# Mutating a minibinder against a DUF1905 domain-containing protein

The target is a DUF1905 domain-containing protein: MSETFRATLVREDGVGTWTYLTVPPGVAARLGTAARIPVVAEVEGVSFTSSVMTGPEQSRYLVVNRSVRDQAGVTDGDTVSVRLRVDTAERRVEAPGDLTEALAAAPTARETYEALSYSRQKEYVTWIEAAKRPETRQRRLAKALDLLAEGRTLKG

The starting minibinder: MSIYDKMAEAFEEYRKTKDVEEFRRRFREALEELEDETGDLPESEEIFSFQFNFLLKEYKDDIVEILKKSGLLKEEEKDNPKIVYERLRELVQ

Modelled complex:
């Protein structure tokens, strides 16, 4: 379901520089309560994928990056037309074949891995794939299986 | 209740108790929930840095007090958002 509204771009400098707009409360209520809601958005005819982020008092914000702002010809202070919808594309960590095979042979480790959040699965996959040498990759794979068999994430 | 609101509650509770260790525990619980919900550590860090700008507006004095009590912030650093952010992350790790 697609939602349309108008909102004013605001720039905020702090830890980083952010340009965002406030999603109206009625629209925000239909998007759900997650801290980050993936969306497909359109600002002044320019389509992009992004996130709606949660702030104080259940407020919701759509970040509009520089590339989109440049394409749309908009800047902070401008009131813009917005269309957005929840991005229902499933987020999956694509596991490499060697990890998939190893997990198939280790049911306890597989149960742990399959129960992990996307973030925790991605930590393992990223760590294993960052190995440039085959010997290092095999050591990381073996360690991952050991940690998973113990019911643990890579970082804790 | 949103994860932002849970972070804010940690500060509100700190105002009542002045208990830094309880603050650490509550705030870390909210951060872990954010990490689990987003499913990507770099993404969760990006979201937290965005939310921190709002937390700083509302809770600067509380953040500064907590960090000074913990030995993680000097008076001359209190107005640098990047330093304050980095020290809060260190405290609640």
């Amino acid at each position: 379901m697609s939602e349309t509204f108008r909102a004013t771009l605001v720039r905020e400098d702090g830890v980083g520089t952010w340009t965002y707009l406030t999603v109206p409360p009625g629209v925000a209520a239909r998007l759900g309560t997650a801290a980050r809601i993936p969306v497909v958005a359109e600002v002044e005819g320019v389509s992009f994928t992004s996130s709606v982020m949660t702030g104080p008092e259940q407020s919701r914000y759509l970040v509009v990056n520089r590339s989109v702002r440049d394409q749309a010809g908009v800047t902070d202070g401008d009131t813009v037309s917005v269309r957005l919808r929840v991005d229902t594309a499933e987020r999956r960590v694509e596991a490499p074949g060697d990890l998939t095979e190893a997990l198939a042979a280790a049911p306890t480790a597989r149960e742990t891995y399959e129960a992990l959040s996307y973030s925790r699965q991605k930590e393992y996959v990223t760590w294993i794939e960052a190995a440039k040498r085959p010997e290092t990759r095999q050591r990381r794979l073996a360690k991952a299986l050991d940690l998973l068999a113990e019911g643990r994430t890579l970082k804790g | 209740m949103s994860i932002y609101d849970k972070m804010a509650e940690a500060f509100e509770e700190y105002r009542k108790t002045k208990d830094v260790e309880e603050f650490r525990r509550r705030f870390r619980e909210a951060l872990e929930e954010l990490e689990d919900e987003t499913g990507d550590l770099p993404e969760s860090e990006e979201i937290f840095s965005f939310q921190f700008n709002f937390l700083l507006k509302e809770y600067k004095d509380d953040i500064v007090e907590i960090l000074k009590k913990s030995g993680l912030l000097k008076e001359e650093e209190k107005d640098n958002p990047k330093i304050v952010y980095e020290r809060l992350r260190e405290l609640v790790q």

Every statement about binding here rests on a prediction, and the structures too are computed rather than measured.

Round 1. Ser49Arg replaces a serine on the binder's third helix that only grazes target Val15 and Trp18. The mutant is predicted to bind more tightly and becomes the working design. Arg49 rests against Val15, probably because its long aliphatic stem reaches a hydrophobic surface that serine cannot cover.

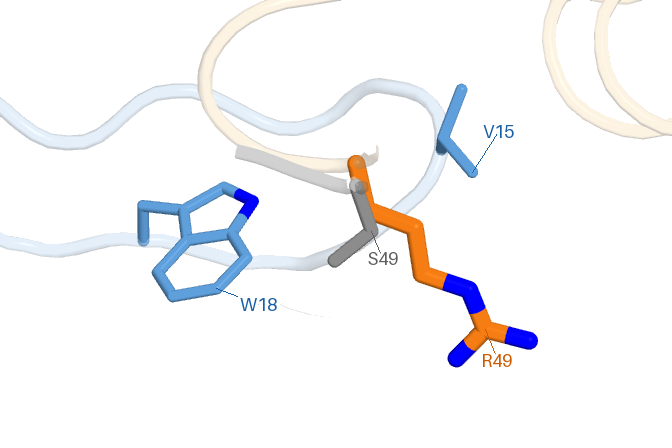
Ser49Arg beside target Val15 and Trp18, with the old side chain gray, the new one orange and target residues blue. These views use one predicted model apiece and draw its polar contacts as dashes; only those that persist from model to model count as bonds in the text.

Round 2. Asn53Ser changes a residue hydrogen-bonded to the target's Val15 backbone, and Lys82Glu one that brushes Gly14 and Val15. Together they are predicted to diminish binding and are dropped. Ser53 keeps the bond and adds one to target Trp18, but the binder shifts and its Glu43 loses a salt bridge to target Arg91, which may outweigh the local gain.

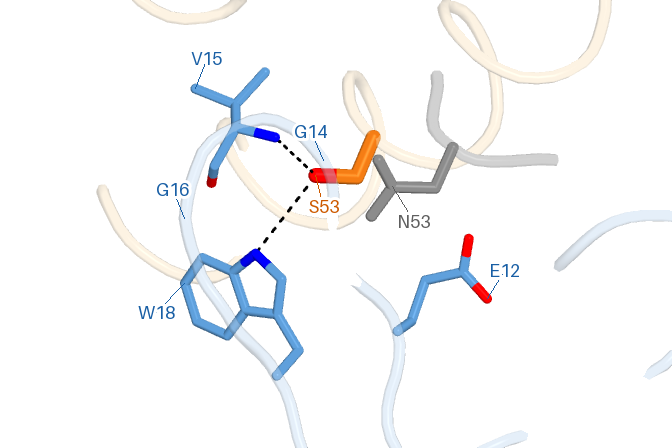
Asn53Ser with target Glu12, Gly14, Val15, Gly16 and Trp18.

Round 3. Thr38Tyr comes with Phe54Leu. The threonine skims target Arg91, Tyr118 and Ser119, while the phenylalanine lies against Tyr20, Pro56 and Tyr61. This variant is predicted to bind far more weakly. In a shifted pose Tyr38 meets target Arg36, but Leu54 hardly reaches Gly55. Lost aromatic packing is a plausible cause, though the tyrosine may contribute.

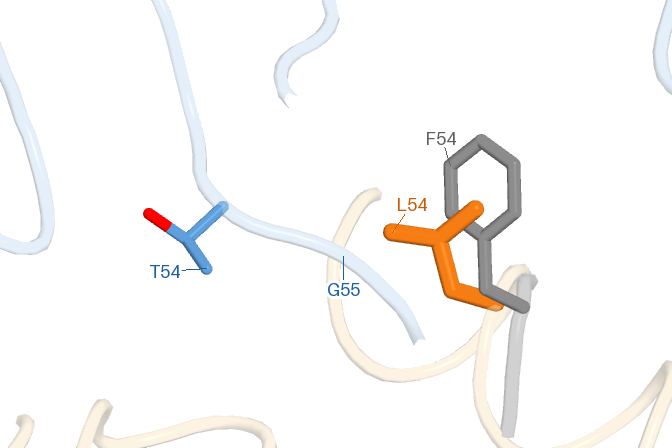
Phe54Leu near target Thr54 and Gly55, with the old binder overlaid on the new pose.

Round 4. Tyr4Lys and Tyr85Trp replace two tyrosines, the first sitting on target Gly55 and Pro56, the second on Val15. The pair is predicted to be very harmful. No reliable pose emerges, so there are no new contacts to explain the loss.

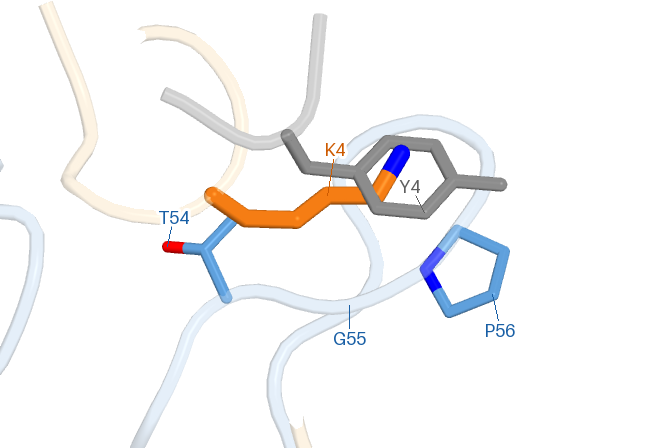
Tyr4Lys with target Thr54, Gly55 and Pro56.

Round 5. Lys57Leu alters the salt-bridge partner of target Glu12, and Tyr85Gln the ring on target Val15. Binding is predicted to diminish sharply. Gln85 still contacts the valine, whereas Leu57 scarcely touches Glu12 and cannot pair with its charge, making the missing bridge the likelier culprit.

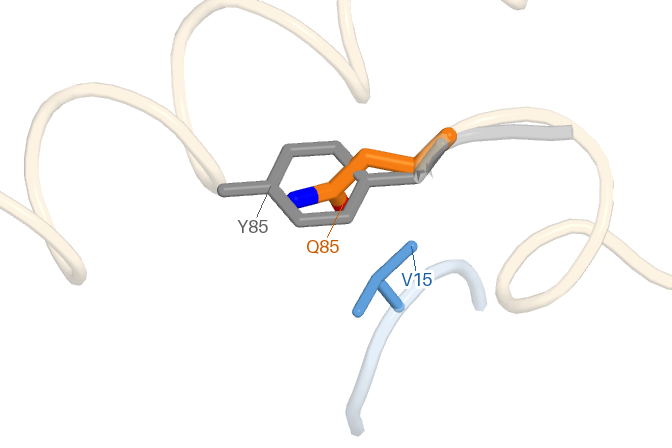
Tyr85Gln beside target Val15.

Round 6. Asp40Gly changes a loop residue lying against target Lys122, and Phe52Trp enlarges a ring on target Val15. The result is predicted to bind much more weakly. The binder docks differently, leaving Trp52 without a stable contact. A looser loop or an oversized ring could be responsible.

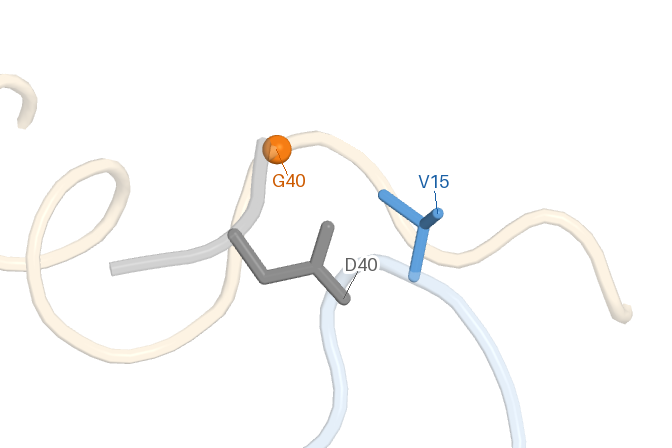
Asp40Gly and target Val15, with the old binder superimposed on the new pose.

Round 7. Lys57Asn, Pro81Lys and Tyr85Trp change the residues contacting target Glu12, Gly14 and Val15, respectively. They are predicted to be strongly harmful. Lys81 and Trp85 keep their partners, but Asn57 lets go of Glu12, the pose shifts, and binder Glu43 loses its bridge to target Arg36. As in round 5, lost charge pairing is a reasonable suspect.

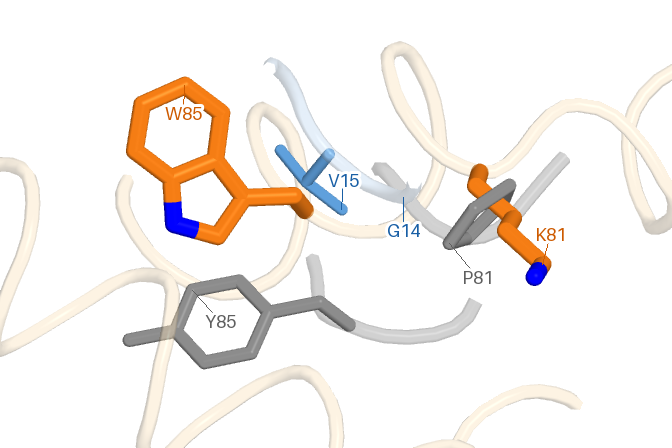
Pro81Lys and Tyr85Trp next to target Gly14 and Val15.

Round 8. Leu41Lys changes a residue with no consistent target contact, and Ile47Thr one nestled against target Ala35, Arg36 and Met53. The combination is predicted to boost binding, and both join the working design. Thr47 retains Ala35 and Met53, Lys41 finds no partner, and binder Asn53 gains contact with target Gly14. Polar side chains may suit these sites, but the contacts offer no clear explanation.

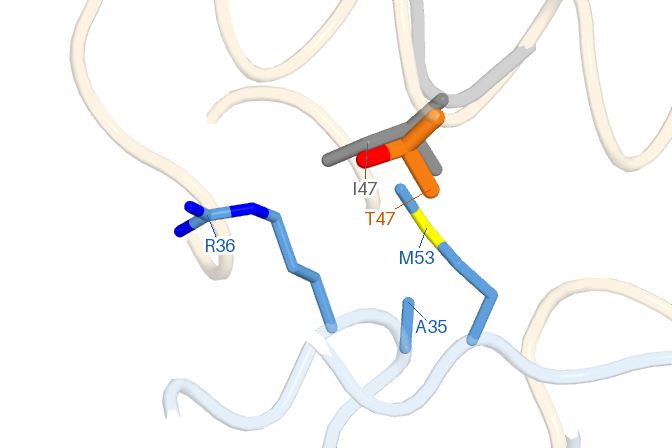
Ile47Thr among target Ala35, Arg36 and Met53.

Round 9. Thr47Ile restores isoleucine where threonine touches target Ala35 and Met53, while Arg49Glu reverses the charge of a residue on Val15. This design is predicted to bind more weakly, so Thr47 and Arg49 stay. Ile47 leans on target Arg36, Glu49 meets Val15 and Trp18, and binder Asn53 loses Gly14. Either the reversion or an added acid near the target's Glu12 and Asp13 could account for the decline.

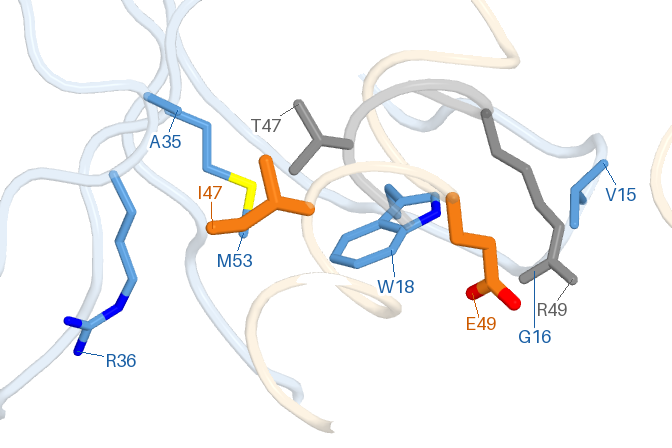
Thr47Ile and Arg49Glu with target Val15, Trp18, Ala35, Arg36 and Met53.

Round 10. Ala8Lys and Pro42Gln alter residues without lasting target contacts, and Lys82Glu one that just reaches target Val15. The trio is predicted to be helpful and enters the working design. Only Glu82 engages directly, lying against Val15 and hydrogen-bonding to the Gly16 backbone. Elsewhere, binder Asp36 gains a salt bridge to target Arg120, while binder Thr47 loses its packing. A better grip on the Val15 loop may explain the gain, although no mutation is isolated.

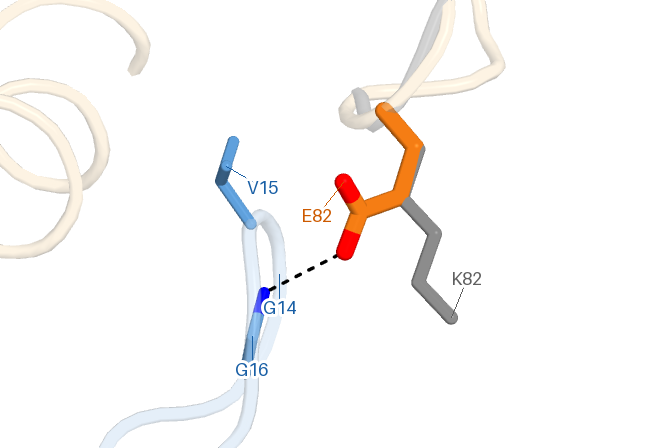
Lys82Glu by target Gly14, Val15 and Gly16, with the old binder overlaid on the new pose.

Round 11. Tyr4Asn alone replaces the ring covering target Gly55 and Pro56. It is predicted to diminish binding greatly. Asn4 merely grazes target Thr54, and the binder's neighboring Ser2 and Asp5 lose their contacts with Thr54 and Gln58. The broad ring appears to hold this end of the first helix in place.

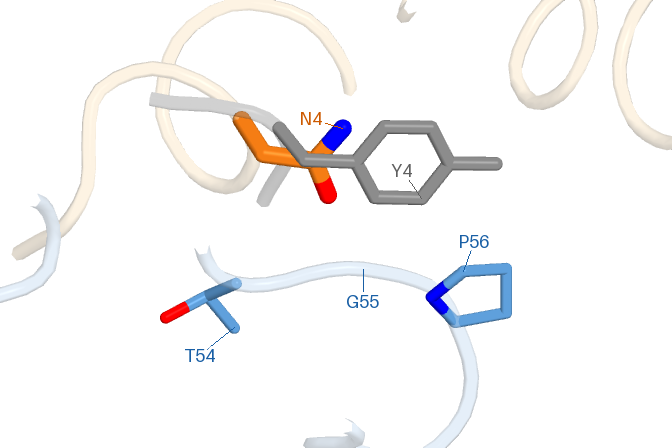
Tyr4Asn alongside target Thr54, Gly55 and Pro56.

Round 12. Leu34Phe, Phe52Leu and Asn53Glu arrive together. Leu34 brushes target Met53, Phe52 sits on Val15, and Asn53 touches Glu12 and Val15 while bonding to the valine's backbone. The variant is predicted to bind far more weakly. All three new side chains make contacts, so the cause is unclear, but Glu53 may be repelled by target Glu12, and binder Glu82 loses its packing on Val15.

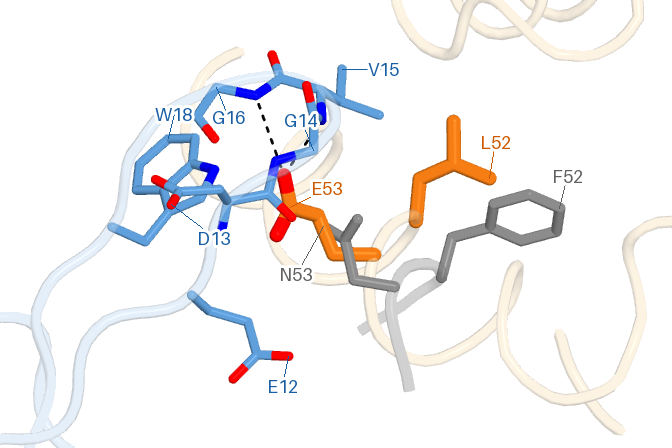
Asn53Glu and Phe52Leu with target Glu12 through Gly16 and Trp18.

Round 13. Ser2Pro, Tyr4Met and Asn53Ile replace the serine on target Thr54, the tyrosine on Gly55 and Pro56, and the asparagine bonded to Val15. The set is predicted to be harmful. Pro2 meets target Gln58, and Met4 preserves the tyrosine's contacts. Ile53 touches target Glu12 and Trp18, but its side chain cannot hydrogen-bond, which may be part of the cost.

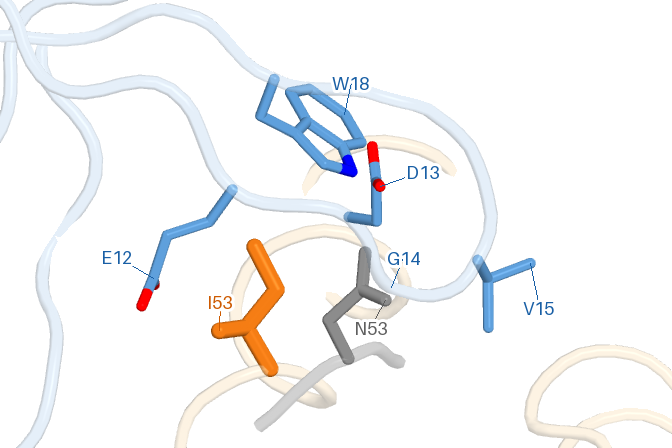
Asn53Ile with target Glu12 through Val15 and Trp18.

Round 14. Asn53His changes the same hydrogen-bonding asparagine, and Leu56Val shortens a residue at the edge of target Val15. Binding is predicted to diminish steeply. His53 bonds to target Glu12 and rests on Trp18, while Val56 makes no persistent contact. The new bond seems a poor substitute for the one to the Val15 backbone, though Val56 may share the blame.

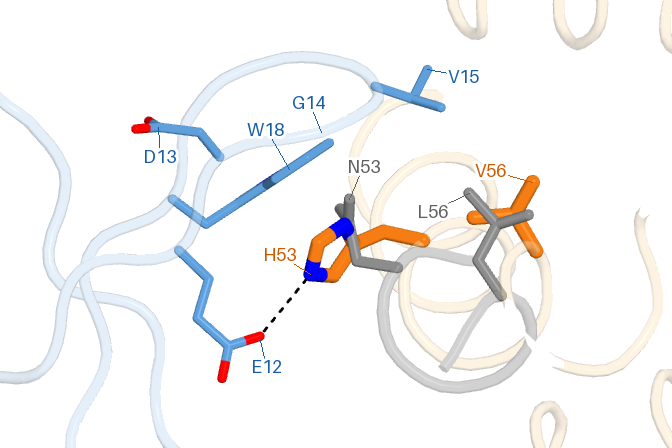
Asn53His and Leu56Val near target Glu12 through Val15 and Trp18.

Round 15. Glu43Leu replaces a carboxylate that bridges to target Arg36 and hydrogen-bonds to Ser51. This single mutant is predicted to bind more weakly. Leu43 only skims Arg36 and can make neither polar interaction, which most likely explains the loss.

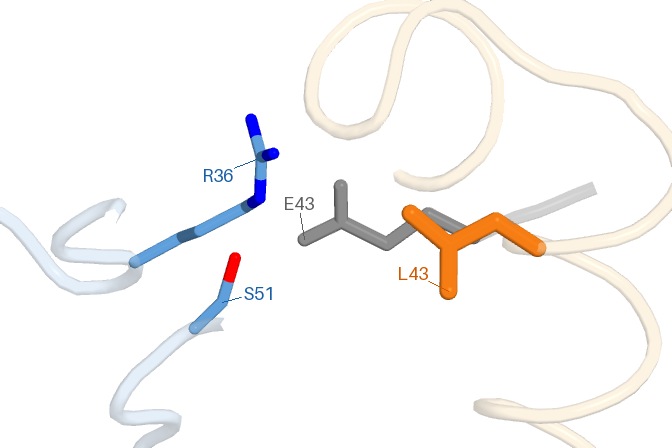
Glu43Leu with target Arg36 and Ser51.

Round 16. Phe50Asp, Phe54Asn and Tyr85Val replace three aromatics. Phe50 sits among target Glu12, Trp18, Tyr20, Tyr61 and Val63, Phe54 on Tyr20 and Pro56, and Tyr85 on Val15. The mutations are predicted to be severely harmful, and the binder cannot be placed with confidence. Small polar groups presumably suit this largely aromatic patch poorly, but the individual effects cannot be separated.

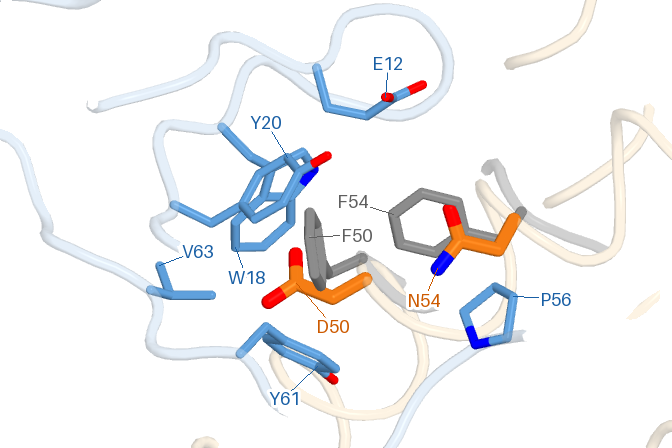
Phe50Asp and Phe54Asn overlaid on the earlier pose, with target Glu12, Trp18, Tyr20, Pro56, Tyr61 and Val63.

The best design is that of round 10, carrying Ala8Lys, Leu41Lys, Pro42Gln, Ile47Thr, Ser49Arg and Lys82Glu. It is predicted to bind far more tightly than the start, with a confidently modelled interface.

Its sequence: MSIYDKMKEAFEEYRKTKDVEEFRRRFREALEELEDETGDKQESEETFRFQFNFLLKEYKDDIVEILKKSGLLKEEEKDNPEIVYERLRELVQ

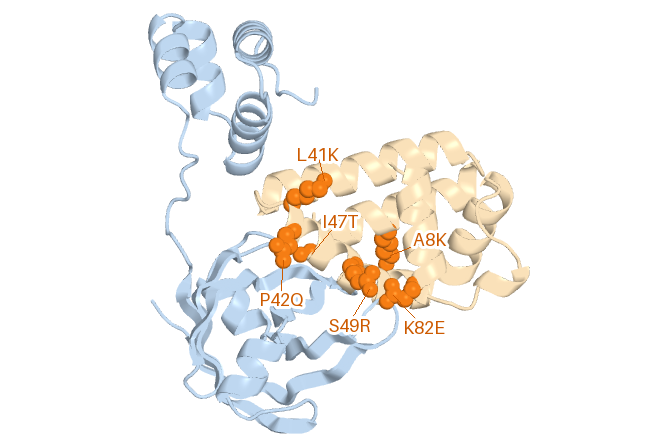
The final complex, with the target pale blue, the binder pale orange and side chains that differ from the start as orange spheres.

Against this target, the predictions favor aromatic rings at binder positions 50 and 54, over the strand surface around target Trp18, Tyr20 and Tyr61, and a tyrosine at position 4 over Gly55 and Pro56. Around the target's Val15 loop they favor the long Arg49, packing from Phe52 and Tyr85, and backbone hydrogen bonds from Asn53 and Glu82. Complementary charges complete the interface, with binder Glu43 meeting target Arg36 and binder Lys57 meeting target Glu12.

The evidence is cleanest at positions 4, 43 and 49, each mutated alone, and the rest is inferred from combinations. The predictions argue against trading interface rings for small or polar side chains, neutralizing those salt bridges, or replacing Asn53, even when the substitute makes new contacts.